Improving a Predicted Antibody Interface on a Bacterial Hpt Domain, One Step at a Time

The target is an Hpt domain-containing protein from Shewanella, and the sequence shown may be only one domain of it. Hpt domains are helical proteins that relay phosphoryl groups in bacterial signalling.

Target sequence: MEHYQQFLDTLDNDTDMVDIILNMYKEEHGEDIIKIKSSYADKNLDELFHVSHSLKGVISNFFEQEICDLLENIETSSKSGEVPPSEVIDTVCHKIEGLNQQIDKILMS

The binder is an antibody Fv, made of a heavy and a light variable domain. Residues are numbered sequentially along each chain.

Starting binder, heavy then light: VH: EVQLVESGGSVVQPGRALRLSCAASGITISTPYMYWVRQAPGKGLEWLGVIIPYSSATYYADSVKGRFTISRDNSKNTLYLQMNSLRIEDTAVYYCAKDDSESLFGYFHMAVWGQGTTVTVSS VL: QSVLTQPRSVSGSPGQSVTISCTGTSSDNGFYNFVSWYQQHPGKAPKFMIYDNSNRASGVPDRFSGSKSGNTASLIISGLQAEDEADYYCSSDLGFFRLVFGGGTQLTVL

Here is the predicted structure of the unmutated complex.
């Protein structure tokens, strides 16, 4: 998480609560890269909208604005009935993968 | 049909303790976020705290942190609010509430409310 | 210490529309992502009306609607009826499941 200290500050530096939140994120959103890629491959715009909308809501609380902007692009395209550009899909999945690796490091400390 | 019923409200003196109960029916108490909220006479709603689904982890508003404790007994399907070191300012109707989101990162709302139980702190 | 600011009171005539605002201190910190609205008649428990900024709870008439722009949420009540006279509270997050209420707005139907 590039903005981990900002996130930690919003929780009054309560690391037990951080662990709870990050484990909940892994449980609920740990498969989102797979859902995004499969929904894109299937042109399932309803699923692509729902995954991107839900994930954007959570990621905003991690202060990861660049990921949020990409998810908003996907959300808006899918809502209007348009398939998002493959470059947006690839970029957001790469960035989410990086975020998930950083979260795993935080949880192992 | 989900129902929440608060009980245990009474008249108590300052400095005393009191435990409120919130009996749930139509749902397993450990599956949703469960909240306590109070409303002093003639005042607005005040969020007090939360217990996290499937865990004993809790978070409290600053006004009650250190004095109030939320817990639940899954065998009785009941949520509790333990109130210690009560003050005159703690006089209120106390509500329990639950969210109805299908996700752990839902929209964080209080969908189902009990009818409330009244606590009066006076000498 | 974040506070949700609501007008103390609003009024309208039957059949008109009213808007109740709820303003947070800032959305730049990841707060105020999810706004909900509650109606409370005197002596009653709060009633769940709106969630996720704009979704109506089950059984809420479609004359109730919600929106959010930046750090300000709005509850819009169109086709105002006498039974809409009540107190209205917004609630939002301070990040995830940490919630706060606005001060409440008394709606009078004249």

The site is mostly helical. In the starting model, the third heavy-chain loop (CDR-H3) lay along the target helix that carries Ile21, Met24, Tyr25 and Glu28. Heavy Phe105 sat among the first three and Val58, while heavy Leu104 rested on Met24. Light Phe96 and Phe97, in CDR-L3, covered a greasy area around target Phe7, Met17, Ile21 and Asn61. Light Asn33 and Phe34, in CDR-L1, met target Ser60 and Gly57.

Structures and binding outcomes here are both computed: they express predicted interface quality, and no experiment stands behind them. Each step below was compared with the incumbent, the best design up to that point.

1. Mutant F105Y/Y107K, both in heavy CDR-H3; the predicted target binding was diminished. In the incumbent, heavy Phe105 was buried against target Ile21, Met24, Tyr25 and Val58, and its backbone hydrogen-bonded to Glu28. Heavy Tyr107 only brushed His53. The mutant's placement was too uncertain to read new contacts from. One possible reason is that tyrosine brought a polar hydroxyl into a largely nonpolar pocket, but the two mutations were not separated. The incumbent stayed.

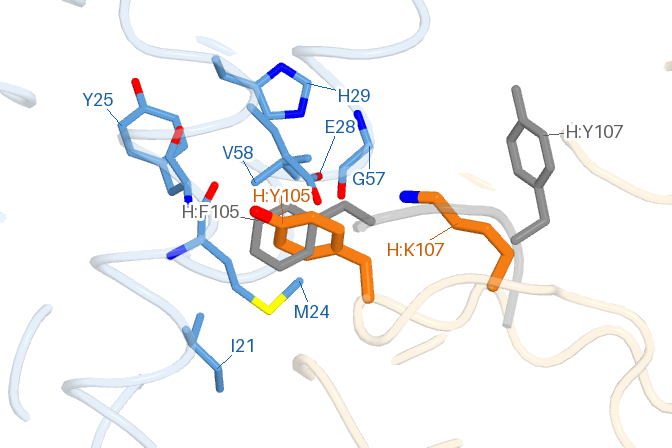
Heavy F105Y and Y107K in close-up, with the old side chains gray, the new ones orange and target residues, including Ile21, Met24, Tyr25 and Val58, blue. In every panel, a dashed line is a polar contact in that particular model; a bond that most other predictions lack is treated as absent in the text.

2. The T58E/F96Y variant, with T58E in heavy CDR-H2 and F96Y in light CDR-L3, was likely to bind the target less avidly than the incumbent. Heavy Thr58 had made only slight contact with target Met17. Light Phe96 had done more, lying against Phe7, Ile21, Asn61 and Phe62. The model gave no dependable position for either replacement. The added hydroxyl at light 96 may have suited these mainly nonpolar neighbors poorly, though the heavy-chain change could equally be to blame. Neither mutation was kept.

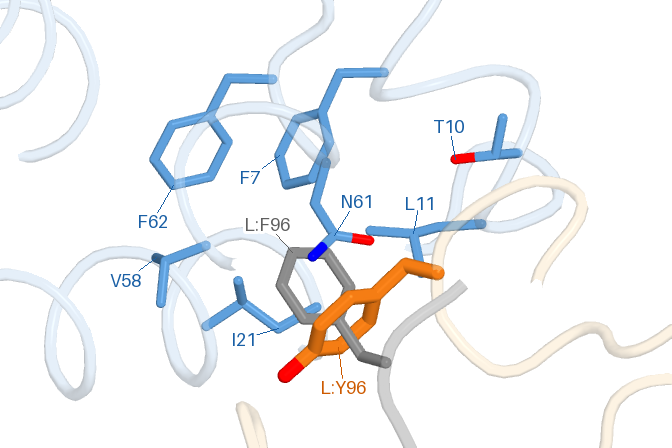
Light F96Y in close-up, with target residues including Phe7, Ile21, Asn61 and Phe62.

3. By the model's reckoning, the R98S variant, a single change in light CDR-L3, was about as good a binder as the incumbent. The side chain of light Arg98 had hydrogen-bonded to the backbone of target Thr10; the shorter serine made no lasting contact with the target. Losing that bond at so little predicted cost suggests that it contributed little. With no gain to bank, arginine remained.

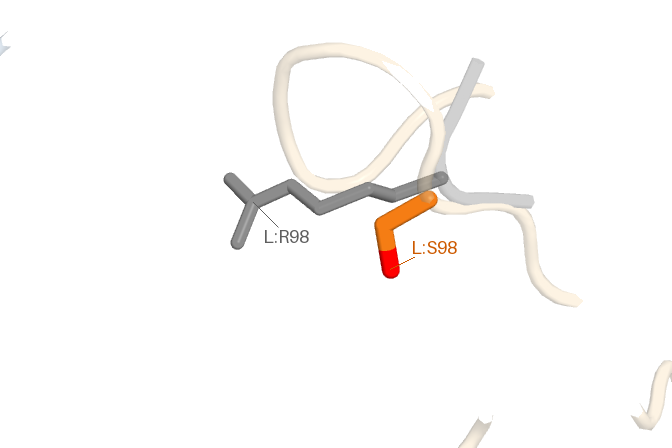
Light R98S in close-up, with the old binder laid onto the new pose and no target residue close enough to be drawn.

4. Checked Y33D/N33I in silico, the first in heavy CDR-H1 and the second in light CDR-L1; it looked like a binder downgrade, and a large one. Heavy Tyr33 had lightly touched target Met24, and light Asn33 had hydrogen-bonded to Ser60. The new complex was not modelled with enough certainty to assign contacts. Isoleucine's side chain cannot hydrogen-bond, so the link to Ser60 could not be replaced in kind; how much of the drop came from that, and how much from the new acid on the heavy chain, is unknown. The incumbent carried on unchanged.

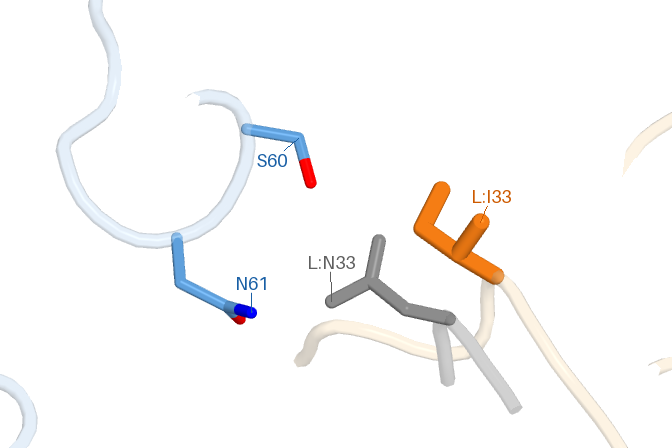
Light N33I in close-up, with the variant laid onto the earlier design's pose and target residues Ser60 and Asn61.

5. Consider G95E/F96I, two neighboring mutations in light CDR-L3, which tended to improve binding in the prediction. Light Gly95 had hardly met target Asn61, whereas Glu95 lay against Thr10. At position 96, isoleucine kept contact with Ile21 and Asn61, gave up Phe7 and Phe62, and reached Leu11. Light Asn33 also came to rest on Gly57. Isoleucine is smaller than phenylalanine but still nonpolar, which probably let it stay compatible with this greasy surface. The pair was tested together, so neither mutation can claim the gain. Both were carried forward in the new incumbent.

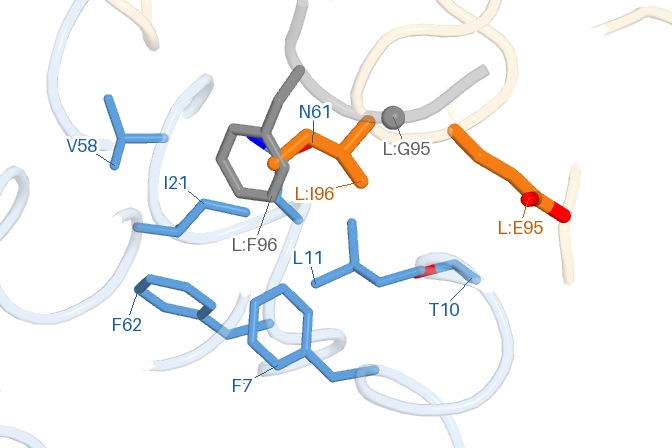
Light G95E and F96I in close-up, with target residues including Thr10, Leu11, Ile21 and Asn61.

6. S55R, in heavy CDR-H2, was expected to improve binding, and by a wide margin. Heavy Ser55 had made no lasting contact. Arg55 formed salt bridges with target Asp14 and Asp16 and lay along Asp16, Met17 and Ile20. Heavy Leu104 also gained Ile21, and light Phe31 gained Ser60, while light Ile96 let go of Leu11 and light Phe97 of Met17. The likely reason is charge: a long, positive side chain met two acids that serine had left unanswered. S55R joined the incumbent.

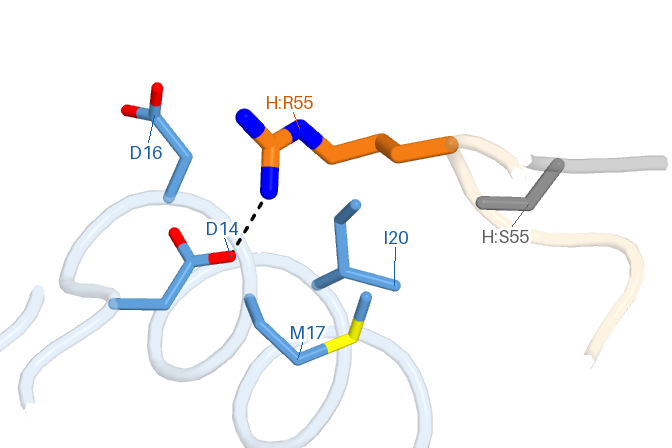
Heavy S55R in close-up, with target residues Asp14, Asp16, Met17 and Ile20.

7. Mutant L104T/R98K, with L104T in heavy CDR-H3 and R98K in light CDR-L3; the predicted target binding was strongly diminished. Heavy Leu104 had rested on target Ile21 and Met24, but Thr104 met Val58 instead. Light Lys98 did not keep arginine's hydrogen bond to the backbone of Thr10. The whole binder shifted, and heavy Arg55 lost its salt bridges to Asp14 and Asp16. Threonine is smaller and more polar than leucine, so it may have anchored the loop less well, although the partner mutation clouds the point. The design reverted to the incumbent.

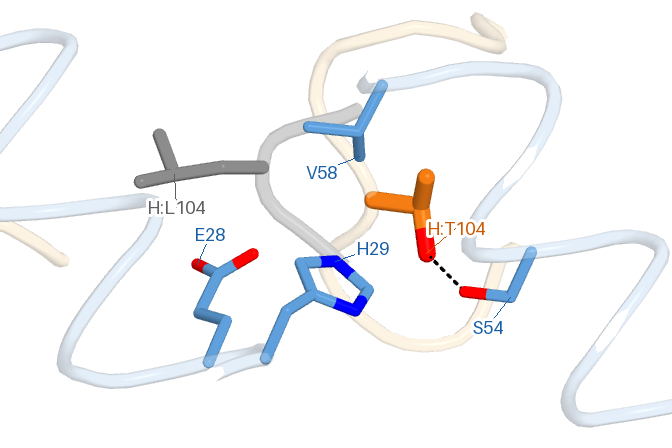
Heavy L104T in close-up, with the old binder laid onto the new pose and target residues Glu28, His29, Ser54 and Val58.

8. The R55G variant, a single change in heavy CDR-H2, was likely to bind the target less avidly than the incumbent. Glycine has no side chain to reach the target, so the salt bridges to Asp14 and Asp16 vanished, along with the contacts to Met17 and Ile20. Light Phe97 regained Met17, but light Phe31 lost Asn61. The result fits the inference that arginine's charge and reach were useful here. Arg55 was retained.

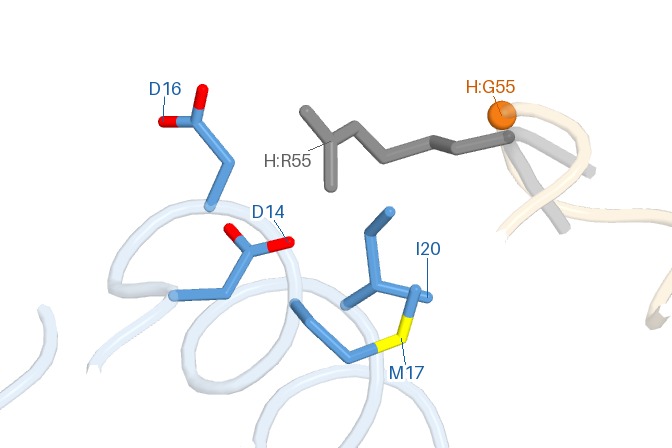
Heavy R55G in close-up, with target residues Asp14, Asp16, Met17 and Ile20.

9. By the model's reckoning, the Y59R variant, also in heavy CDR-H2, was a far weaker binder than the incumbent. Heavy Tyr59 had lain against target Leu11. Arg59 instead hydrogen-bonded to the backbone of Thr10 and rested on Met17. Nearby, heavy Arg55 exchanged its salt bridges with Asp14 and Asp16 for one with Asp19. A charged side chain probably suited the spot beside Leu11 less well than an aromatic ring, and the new contacts did not make up for the rearrangement. Tyr59 stayed.

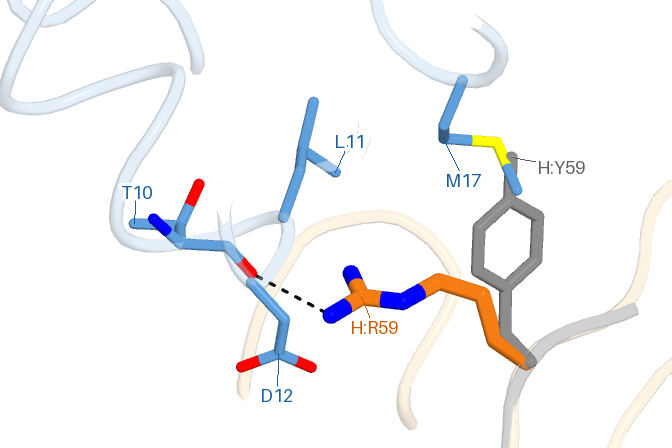
Heavy Y59R in close-up, with the old binder laid onto the new pose and target residues Thr10, Leu11, Asp12 and Met17.

10. Checked L104Y/R98D in silico, the first in heavy CDR-H3 and the second in light CDR-L3; it looked like a severe binder downgrade. Heavy Leu104 had held target Ile21 and Met24. In the mutant, the antibody was modelled in a different place altogether, with Tyr104 against Asn100, and light Asp98 made no lasting contact. Tyrosine's greater bulk may not have fitted leucine's place, but the paired charge reversal at light 98 prevents a firm assignment. The incumbent was untouched.

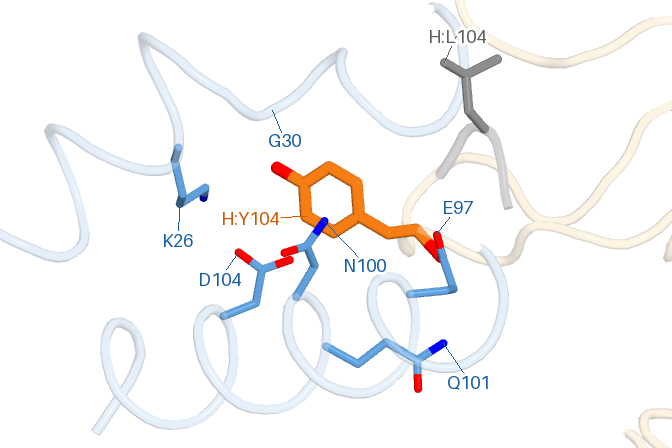
Heavy L104Y in close-up, with the old binder laid onto the new pose and target residues including Lys26, Glu97, Asn100 and Gln101.

11. Consider G30I, a single change in light CDR-L1, which tended to improve binding in the prediction. The backbone of light Gly30 had hydrogen-bonded to target Gln65. With isoleucine, the backbone bonded to Lys56 and Ser60 instead, and the new side chain spread over Ser60, Phe63, Gln65 and Cys68. The gain plausibly came from nonpolar surface that glycine could not offer. G30I was carried into the incumbent.

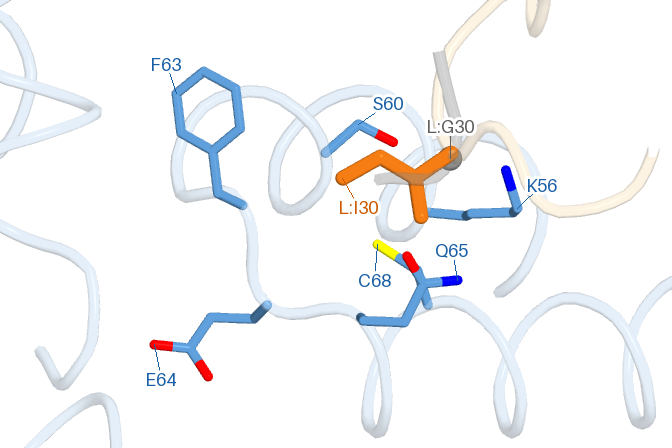
Light G30I in close-up, with target residues including Lys56, Ser60, Phe63, Gln65 and Cys68.

12. I30L, at the same light CDR-L1 position, was expected to leave binding about as it was. Leu30 kept Phe63, Gln65 and Cys68 but lost its contact with Ser60 and the backbone hydrogen bonds to Lys56 and Ser60. Light Asn29 gained hydrogen bonds to Lys56, through its own backbone, and to Asp69 and Glu72. Leucine and isoleucine are similar in size and equally nonpolar, which may be why the exchange mattered little. Ile30 was kept.

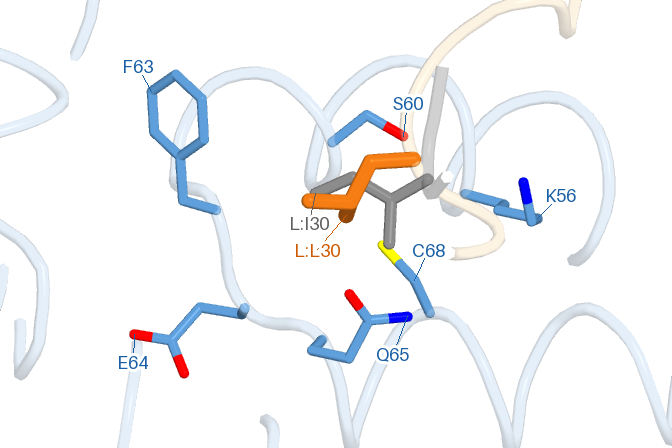
Light I30L in close-up, with target residues including Lys56, Ser60, Phe63, Gln65 and Cys68.

13. Mutant R55K, in heavy CDR-H2; the predicted target binding was broadly preserved. Lys55 held the salt bridge with target Asp16 and the contacts with Met17 and Ile20, but let go of Asp14. Lysine carries the same positive charge as arginine, which probably accounts for the similar result. Arginine remained in the incumbent.

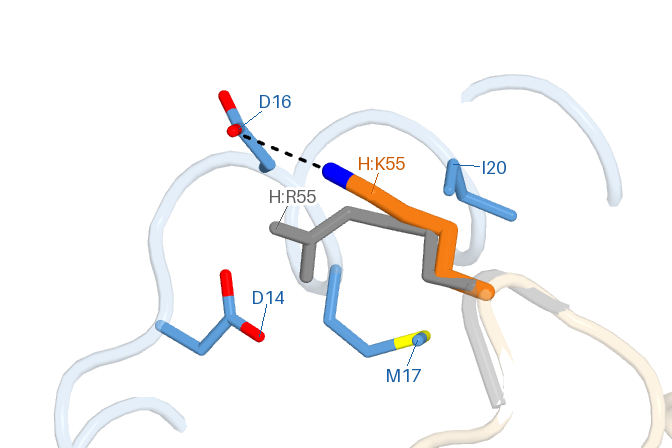
Heavy R55K in close-up, with target residues Asp14, Asp16, Met17 and Ile20.

14. The Y107A/D52E variant, with Y107A in heavy CDR-H3 and D52E in light CDR-L2, was likely to bind the target far less avidly than the incumbent. Heavy Tyr107 had lightly touched target His50, His53 and Ser54, and light Asp52 had hydrogen-bonded to His53. Neither replacement made a lasting contact. Light Arg98 gained a salt bridge with Asp12, yet heavy Arg55 lost its contacts with Asp16 and Met17. Glutamate keeps aspartate's charge but is longer, so length may matter at light 52; the two mutations were never tried apart. Both were dropped.

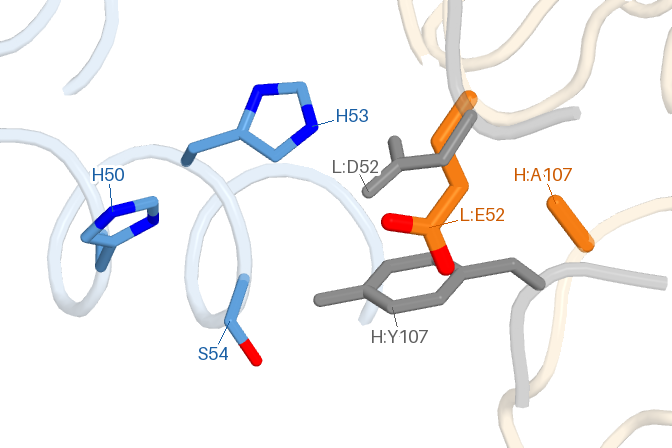
Heavy Y107A and light D52E in close-up, with target residues His50, His53 and Ser54.

15. By the model's reckoning, the S103R/L104Y variant, two adjacent mutations in heavy CDR-H3, was a far weaker binder than the incumbent. Heavy Ser103 had just grazed target Glu28, while Leu104 lay against Ile20, Ile21 and Met24. The mutant could not be placed reliably. Arginine near Glu28 might have looked favorable on charge alone, so the contacts do not explain the size of the loss, and the blame cannot be divided. The incumbent held.

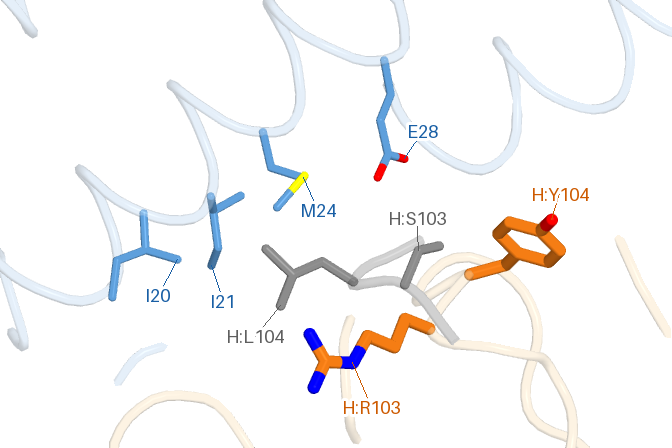
Heavy S103R and L104Y in close-up, with the variant laid onto the earlier design's pose and target residues Ile20, Ile21, Met24 and Glu28.

16. Checked T58V/F97V in silico, the first in heavy CDR-H2 and the second in light CDR-L3; it looked like a large binder downgrade. Heavy Thr58 had made marginal contact with target Asp12, and Val58 made none that lasted. Light Phe97 had covered Leu11 and Ile21, whereas Val97 only skimmed Met17. The binder shifted, and heavy Arg55 swapped its salt bridge with Asp14 for one with Asp19. Valine offers much less nonpolar surface than phenylalanine, a plausible but unisolated cause. Neither mutation was adopted.

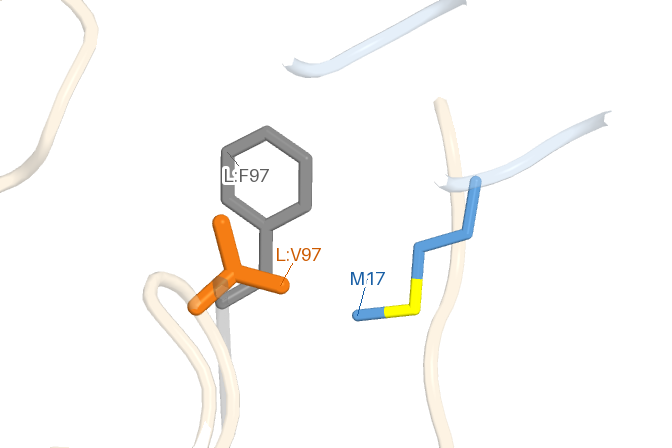
Light F97V in close-up, with the old binder laid onto the new pose and target residue Met17.

The overall best was therefore the design from step 11, carrying heavy S55R and light G30I, G95E and F96I. It was predicted to bind far better than the starting design.

Final binder, heavy then light: VH: EVQLVESGGSVVQPGRALRLSCAASGITISTPYMYWVRQAPGKGLEWLGVIIPYRSATYYADSVKGRFTISRDNSKNTLYLQMNSLRIEDTAVYYCAKDDSESLFGYFHMAVWGQGTTVTVSS VL: QSVLTQPRSVSGSPGQSVTISCTGTSSDNIFYNFVSWYQQHPGKAPKFMIYDNSNRASGVPDRFSGSKSGNTASLIISGLQAEDEADYYCSSDLEIFRLVFGGGTQLTVL

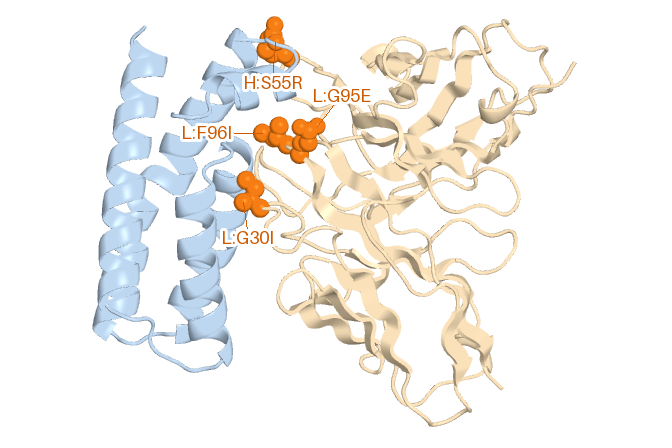
The whole final complex, with the target pale blue, the binder pale orange and the side chains that differ from the start shown as orange spheres.

Taken together, the predictions favor a binder that answers both the acidic and the greasy parts of this target. The clearest lesson is at heavy 55, beside Asp14 and Asp16: a long, positive side chain was favored, arginine and lysine were nearly interchangeable, and serine or glycine gave the contact away. At light 30, near Phe63 and Cys68, a branched nonpolar side chain was favored over glycine, with isoleucine and leucine about equal. At heavy 59, the predictions favor keeping tyrosine against Leu11 and avoiding arginine.

Other lessons are less certain because mutations came together. Heavy Leu104 appears to suit Ile20, Ile21 and Met24, since threonine and tyrosine there both accompanied large losses, but always with a partner mutation. Keeping phenylalanine at heavy 105 and light 97 is likewise a cautious choice. Light 96 accepted isoleucine in an improved pair, while tyrosine appeared in a weaker one. Light Asn33 and Asp52 are best left to their polar contacts with Ser60 and His53 until each is tested alone. Light Arg98 looks more open to change: serine cost little by itself, even without the bond to Thr10, though lysine and aspartate were tried only alongside changes at heavy 104.